User: The surface this minibinder covers is a patch of strands, loops and helix on a RecJ OB domain-containing protein from a Bacteroidota bacterium.

Target, possibly a single domain: MDDQNQIVLRDNHGSETCLVVDSAVPVSSHQLELADLIDSLEPVIELIPQYREFSVPGEKSRGLYLGTTVITKKTEDGAVFLTAVQWLEKPHLWLNAGVTLVRALESIEPNSAIEIEFLGLKGRVKLYQVRLLA

Starting binder, 93 residues: SDEKIAFLRDFLAKLKAGTATREDKWDAFEFILENLADDVDDDSFYDDLNYNMNLGYNPPPGLSPEEKAEILARFVRFTEKVLEKYEEKAAAQ

Here is the predicted structure of the unmutated complex.
């Protein structure tokens, strides 16, 4: 009957919050130690893809080629979709939809180790050299 | 020149007929790089170039007939713009 499960929480500002828990799973000392450890951990892989821009000639990216995917680009006339190449350069999951890069990778099998080098611009078109790594 | 205008008109005809190959599309892209890229300073032109080449050259699988037709129609309209710009360049020389 005195089954009161009140937990007093203190935030970084010294405020106290009382939570009334009607039924709770016990937390082990090991679980509490793991929870404290989380702030020291580093992400292994970013799960949301990011667009990889290249701007400096000679700039390189090395990673595991994952094949093509489809992305959506918002325009003033609505959404359009593009074919993008995708590669994993830990911790980043990279995308790029430049047609010159898509073409450069079209004959390379997914799960290949690749290096992408940005060569510069012709007009405003970005040019690349792709190498297969062994 | 007359040869270069003929190239673009032939490519446009192939697009409209649905007989343009992947290599035809890439040859047109290279034509644009060689003949227009240094002369056009218009971000919307390059956005259209990448869009139409990206989808026209490497369409994703599983498109409906309606989606395929829209991609083709956009590529045709872009190619007409390219021809117009090249004709303007040629006339200014």
């Amino acid at each position: 009957m005195d089954d009161q499960n009140q937990i007093v929480l203190r935030d970084n500002h010294g405020s106290e919050t009382c939570l009334v828990v009607d039924s709770a799973v016990p937390v082990s000392s090991h679980q509490l130690e793991l929870a404290d450890l989380i702030d020291s951990l580093e992400p292994v892989i970013e799960l949301i893809p990011q667009y990889r821009e290249f701007s400096v000639p000679g700039e390189k990216s090395r990673g595991l080629y994952l094949g093509t995917t489809v992305i959506t680009k918002k325009t003033e006339d609505g959404a359009v979709f593009l074919t993008a190449v995708q590669w994993l350069e830990k911790p980043h999951l990279w995308l790029n939809a430049g047609v010159t890069l898509v073409r450069a990778l079209e004959s390379i099998e997914p799960n290949s180790a690749i290096e992408i080098e940005f060569l510069g611009l012709k007009g405003r078109v970005k040019l690349y050299q792709v190498r297969l790594l062994a | 020149s007359d040869e270069k205008i003929a190239f673009l008109r032939d490519f446009l005809a192939k697009l409209k007929a649905g007989t343009a190959t992947r290599e035809d599309k890439w040859d047109a892209f290279e034509f644009i790089l060689e003949n227009l890229a240094d002369d056009v300073d218009d971000d919307s032109f390059y956005d259209d170039l990448n869009y139409n080449m990206n989808l026209g050259y490497n369409p994703p699988p599983g498109l409906s007939p309606e989606e395929k037709a829209e991609i083709l129609a956009r590529f045709v309209r872009f190619t007409e713009k390219v021809l117009e710009k090249y004709e303007e360049k040629a006339a200014a020389q």

What is that surface like?

Reply: Target residues V70, V80, F81, L82, V99 and V125 offer hydrophobic surface, with the charged R103, E106, K122 and R124 alongside. The binder meets them mainly through helices 2 and 3 and adjoining loops. All structures and binding effects here are predictions from modelled interfaces, not measurements.

User: With the starting design as the current lead, what does D38S do in round 1?

Reply: Predicted affinity decreases. Binder D38, in helix 2, forms a salt bridge with target K122, while the uncharged serine finds no lasting partner. Losing that charge pair probably explains the drop, and the mutation is discarded.

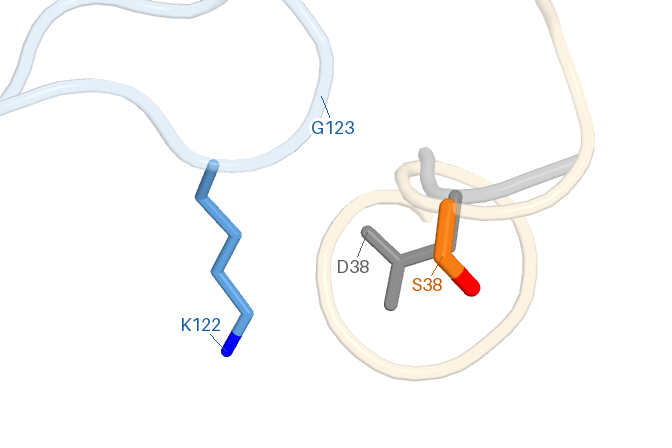
D38S beside target K122 and G123, with the old side chain gray, the new one orange and target residues blue. Here and below, any dashes link polar atoms that lie close in one sampled model; the description keeps to bonds found in a majority of the models.

User: Round 2 combines I5V, S44G, L55G and L63I. What happens?

Reply: Predicted affinity falls sharply. Only L55, in binder helix 3, has a persistent target contact, against F81, and glycine hardly reaches it. Glycines at 44 and 55 may also loosen the helix, though no mutation can be blamed individually. The lead stays.

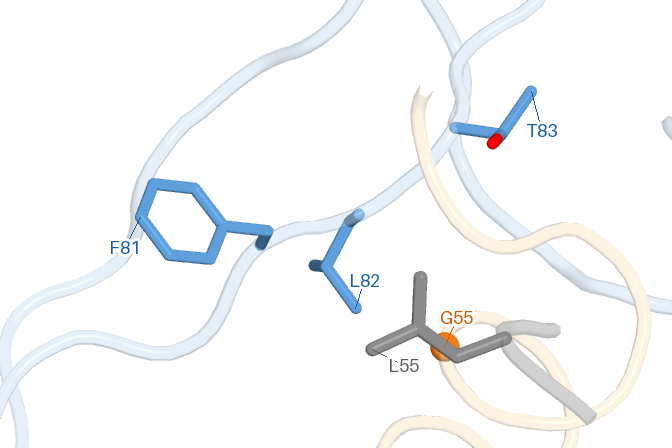
L55G with target F81, L82 and T83.

User: And E23Q in round 3?

Reply: It lowers predicted affinity and is dropped. Binder E23, in helix 2, pairs with target R103. Glutamine is similar in size but neutral, and the contact disappears, suggesting that the charge matters in this design.

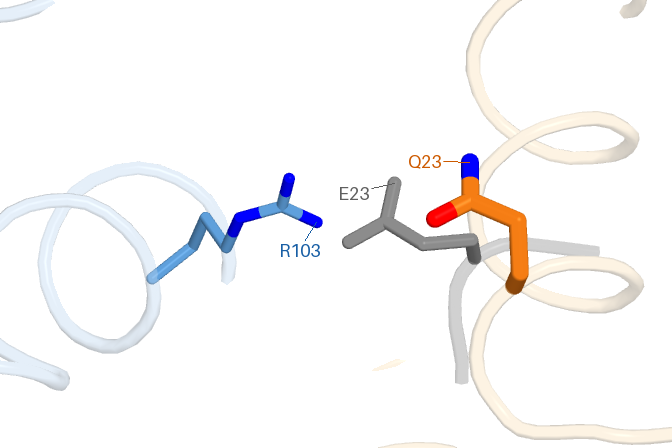
E23Q with target R103.

User: Round 4 tries R22W, N50F, Y51W and P60K.

Reply: The result is a large decrease in predicted affinity. In the lead, binder R22 forms a salt bridge with target E106, N50 hydrogen-bonds to the backbone of target A97 and V99, Y51 rests on target V80 and L82, and P60 meets target V70. Bulkier replacements could disrupt all of this, but the variant cannot be placed reliably, so its contacts are unknown. It is set aside.

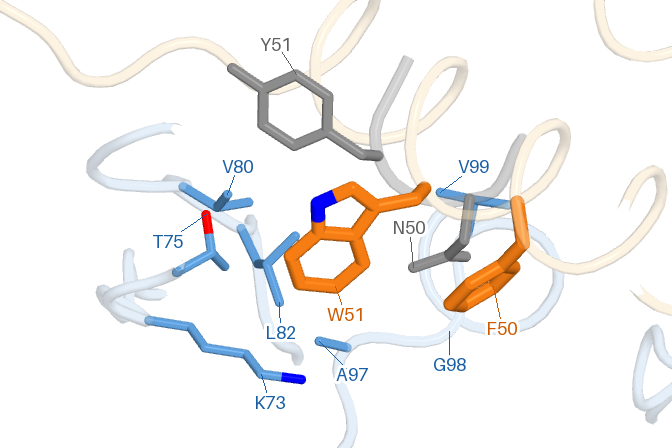
Y51W and N50F near target V80, L82, A97 and V99.

User: What about L49G, N58A, P59A and P60M in round 5?

Reply: Predicted affinity drops steeply, and the lead is unchanged. Binder L49 and P59 only graze the target, while N58 lies against target V102 and hydrogen-bonds through its backbone to target T83. Replacing both prolines may relax the loop after helix 3, but the variant's position is too uncertain to tell.

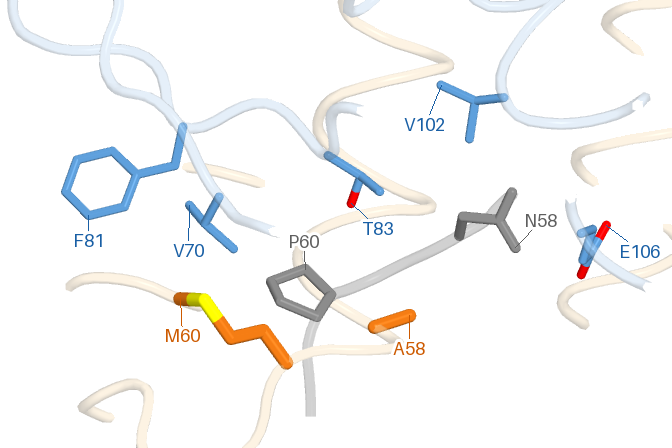
P60M and N58A near target V70, T83 and V102.

User: Round 6 brings Y57D and P60D.

Reply: Predicted affinity decreases greatly, so neither is kept. Binder Y57, at the end of helix 3, leans on target R103 and hydrogen-bonds to it and to target E106. Aspartates would remove that ring and put charge near target E106 and the hydrophobic V70. This remains inference, since no dependable binding arrangement emerges.

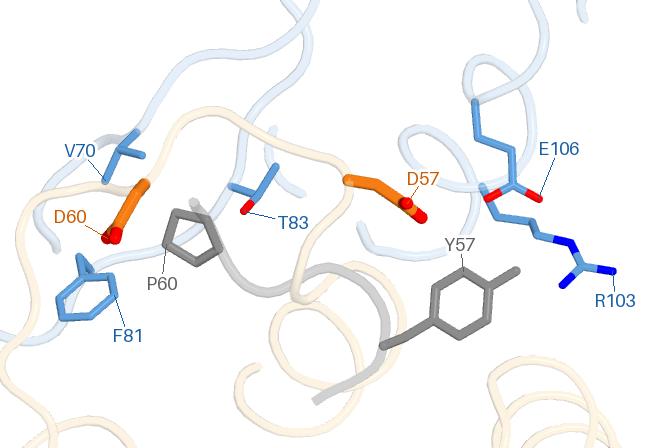
Y57D and P60D, laid onto the earlier design's pose, near target V70, R103 and E106.

User: How do Y51L and N54Q fare in round 7?

Reply: Predicted affinity increases, making this the current lead. Both sit in binder helix 3. Leucine only brushes target V80 and L82, where tyrosine made fuller contact. Glutamine keeps asparagine's contact with target L82 and its hydrogen bond to the target A97 backbone, but loses target T83. Elsewhere, binder F29, Y46 and L55 gain contacts with target V125, G123 and V80 respectively, while binder N50 loses its hydrogen bonds. These trades do not clearly explain the gain.

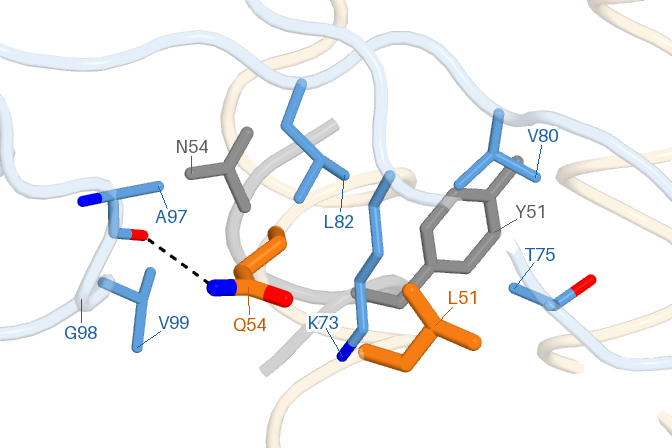
N54Q and Y51L near target V80, L82 and A97.

User: Round 8 is W26H alone.

Reply: Predicted affinity plunges, and tryptophan stays. In binder helix 2, W26 spreads across target V99, T100 and R103. The smaller, more polar histidine probably cannot cover that surface, though the variant has no trustworthy placement to confirm it.

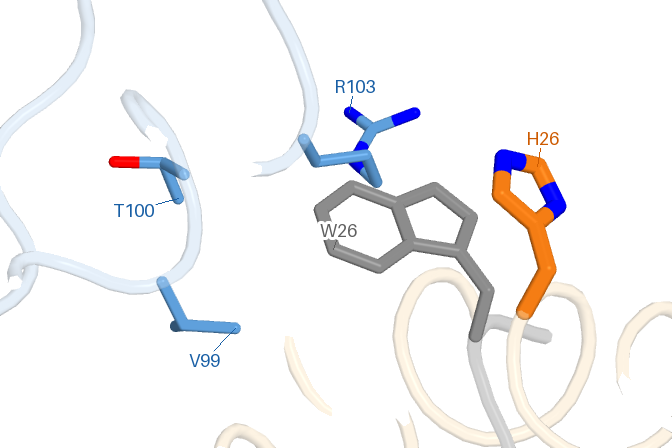
W26H with target V99, T100 and R103.

User: What does Y86L do in round 9?

Reply: It raises predicted affinity and joins the lead. Position 86 is in binder helix 4, and neither side chain has a sustained target contact. Binder A37 regains a contact with target K122 that was lost in round 7. An indirect shift in helix packing is possible, but the contacts leave the cause open.

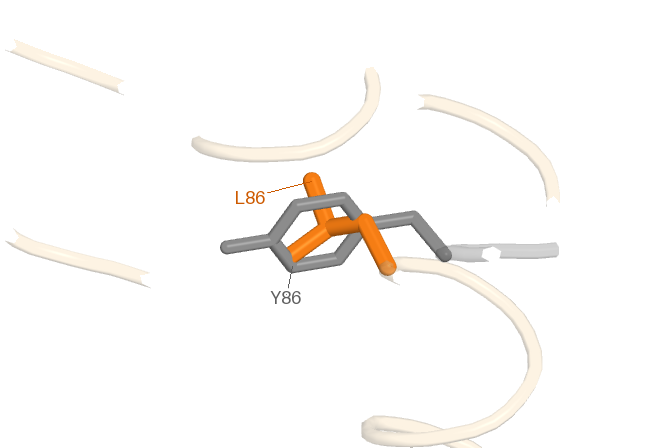
Y86L, with no target residue close enough to be drawn.

User: Round 10 changes four positions: L33I, A37L, L51F and P59M.

Reply: Together they decrease predicted affinity, and none carries forward. In binder helix 2, isoleucine at 33 keeps target V125 but loses K122, and leucine at 37 moves from target K122 to G123. Binder F51 makes firmer contact with target V80, while position 59 still just skims target T83. Reduced cover over target K122 may outweigh the gains.

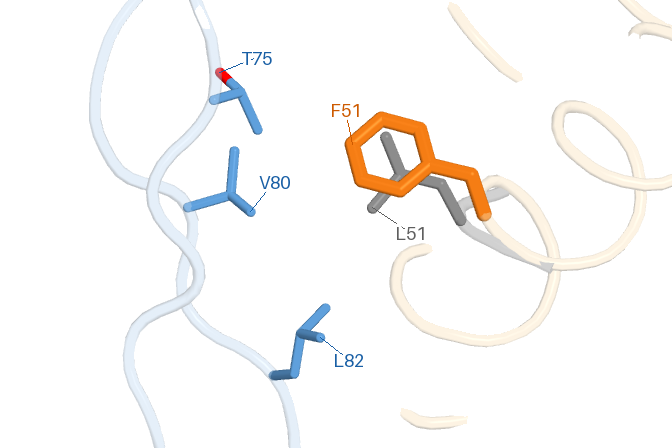
L51F with target T75, V80 and L82.

User: And L33K with D43T in round 11?

Reply: Predicted affinity goes down, leaving the lead in place. Lysine at 33 still touches target K122 and V125, but brings positive charge beside a lysine. Threonine at 43, in binder helix 3, touches target R124 without aspartate's salt bridge. Either change could hurt on this basic patch.

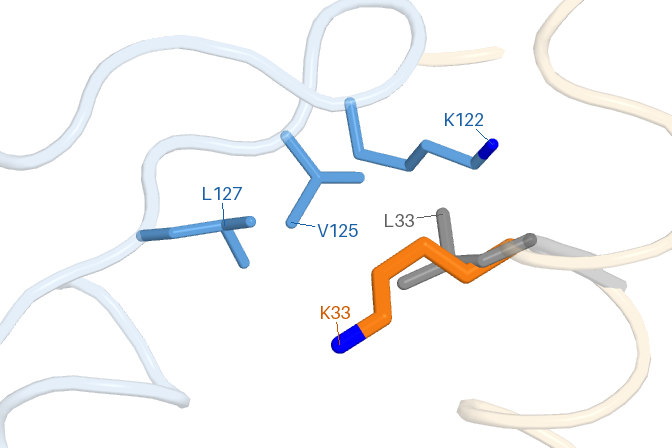
L33K with target K122, V125 and L127.

User: Round 12 pairs L33F with L55M.

Reply: A large decrease in predicted affinity follows, and both are discarded. Phenylalanine keeps leucine's partners, target K122 and V125, while methionine shifts from target L82 to V80. Binder A37 and Y46 lose target K122 and G123 respectively, and binder R22 comes close to the similarly charged target R103. The larger ring may displace the binder, despite new polar contacts elsewhere, but its effect is not isolated.

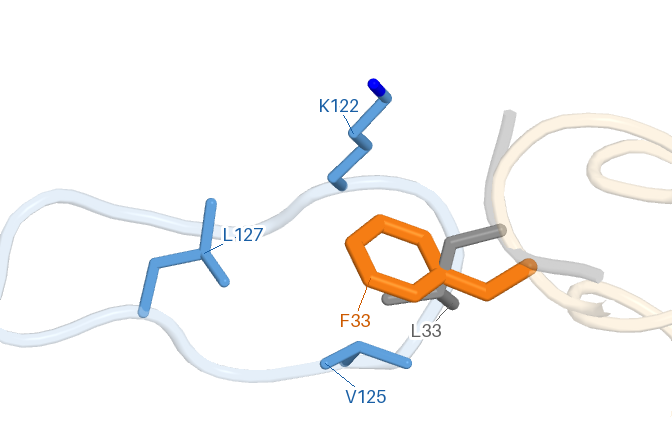
L33F with target K122, V125 and L127.

User: What comes of E34Q, Y46Q and P60D in round 13?

Reply: Predicted affinity decreases markedly, so the lead holds. Binder E34, in helix 2, loses its salt bridge to target K122. Y46, in binder helix 3, spans target G123, R124 and V125, whereas glutamine keeps only R124, hydrogen-bonding to its backbone. Aspartate at 60 keeps target V70 but loses F81. Losses of both charge pairing and hydrophobic cover plausibly contribute.

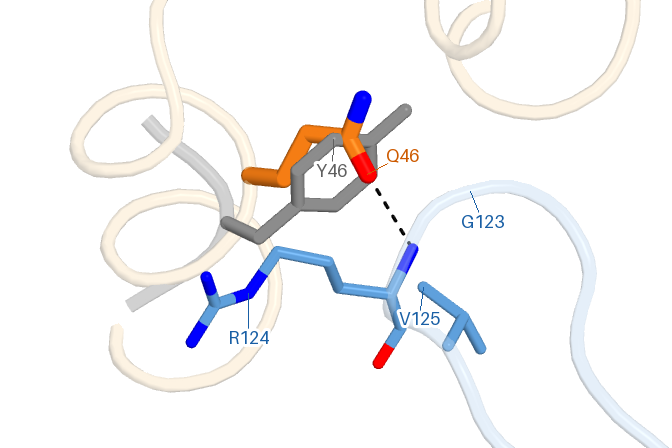
Y46Q with target G123, R124 and V125.

User: Round 14 tries E34D, Q54N, L55Q and K85L.

Reply: Predicted affinity rises, and all four enter the current lead. Aspartate at 34 preserves the salt bridge to target K122. Asparagine at 54 recovers target T83, including a hydrogen bond to its backbone, and glutamine at 55 trades contact with target L82 for a hydrogen bond to the target F81 backbone. Binder N50 also regains its bonds to target A97 and V99. Position 85, in binder helix 4, remains off the interface. Better pairing with exposed backbone is a plausible reason, though the credit is shared.

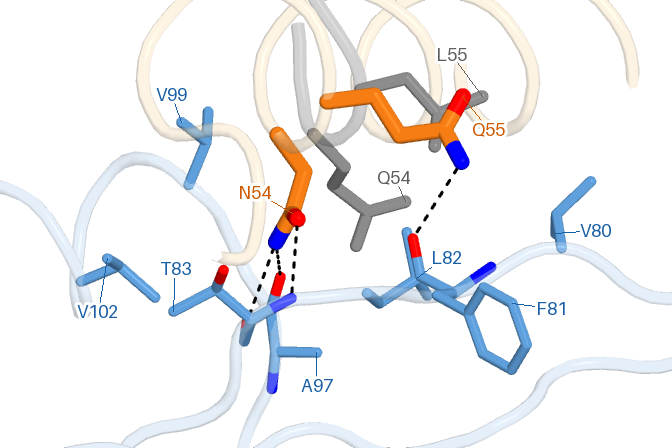
Q54N and L55Q near target F81, L82, T83 and A97.

User: How about D41E, N54L and P59I in round 15?

Reply: They bring a steep decrease in predicted affinity and are left behind. Binder D41, in the loop before helix 3, holds target R124 by salt bridge and backbone hydrogen bond, and the longer glutamate loses that grip. Leucine at 54 touches target L82, A97 and V99, but its side chain cannot hydrogen-bond to their backbone. Isoleucine at 59 loses a faint contact with target T83. Extra hydrophobic contact apparently fails to repay the polar losses.

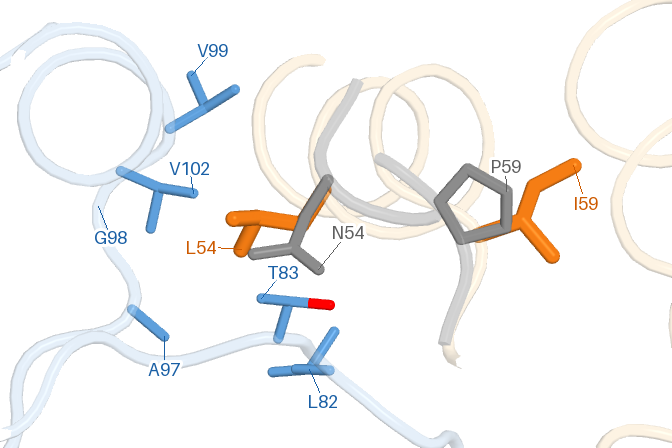
N54L and P59I near target L82, T83, A97 and V99.

User: Round 16 combines L51Y, N52T and N58F.

Reply: Predicted affinity increases, and this becomes the current lead. Tyrosine at 51 extends leucine's contact with target V80 to K73, T75 and L82. Phenylalanine at 58 keeps the backbone hydrogen bond to target T83 and adds side-chain contact with T83, V99, V102, R103 and E106. Position 52 has no persistent target partner either way. The rings probably cover more surface, but their separate contributions are unknown.

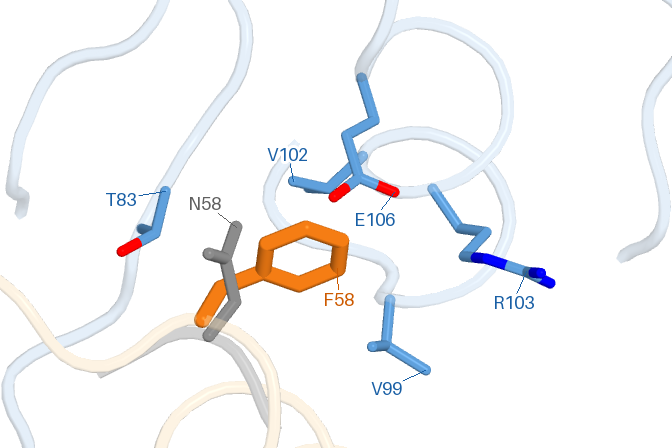
N58F with target T83, V99, V102, R103 and E106.

User: Which design is best overall?

Reply: The round 16 design, with a confidently modelled interface and far higher predicted affinity than the start. It carries E34D, N52T, L55Q, N58F, K85L and Y86L, while Y51 and N54 have returned to their starting identities.

Final binder: SDEKIAFLRDFLAKLKAGTATREDKWDAFEFILDNLADDVDDDSFYDDLNYTMNQGYFPPPGLSPEEKAEILARFVRFTEKVLELLEEKAAAQ

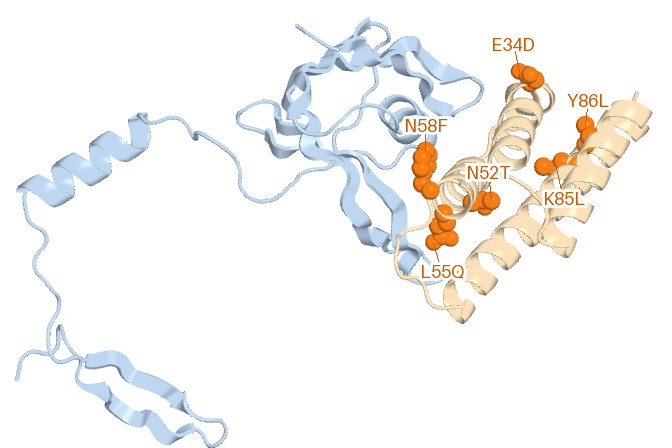
The whole final complex, with the target pale blue, the binder pale orange and side chains that differ from the start as orange spheres.

User: So what does this target want from a binder?

Reply: The predictions favor broad aromatic cover: binder W26, F29, Y57 and F58 over the target helix around V99 and R103, Y46 over target G123 to V125, and Y51 over target V80 and L82, where leucine can also serve. Leucine suits binder position 33, and proline suits position 60 beside target V70 and F81.

They also favor binder amides at 50, 54 and 55 that hydrogen-bond to the target backbone. Acidic binder residues belong near the target's basic ones: 34 and 38 toward K122, aspartates at 41 and 43 toward R124, and 23 toward R103. Binder R22 complements target E106.

The changes to avoid are neutralizing those acids, shrinking W26, Y46 or Y57, replacing the amides with hydrophobic groups, adding glycines to helix 3, and replacing the loop prolines. Only D38S, E23Q and W26H isolate a predicted loss, so the other warnings rest on combined mutations.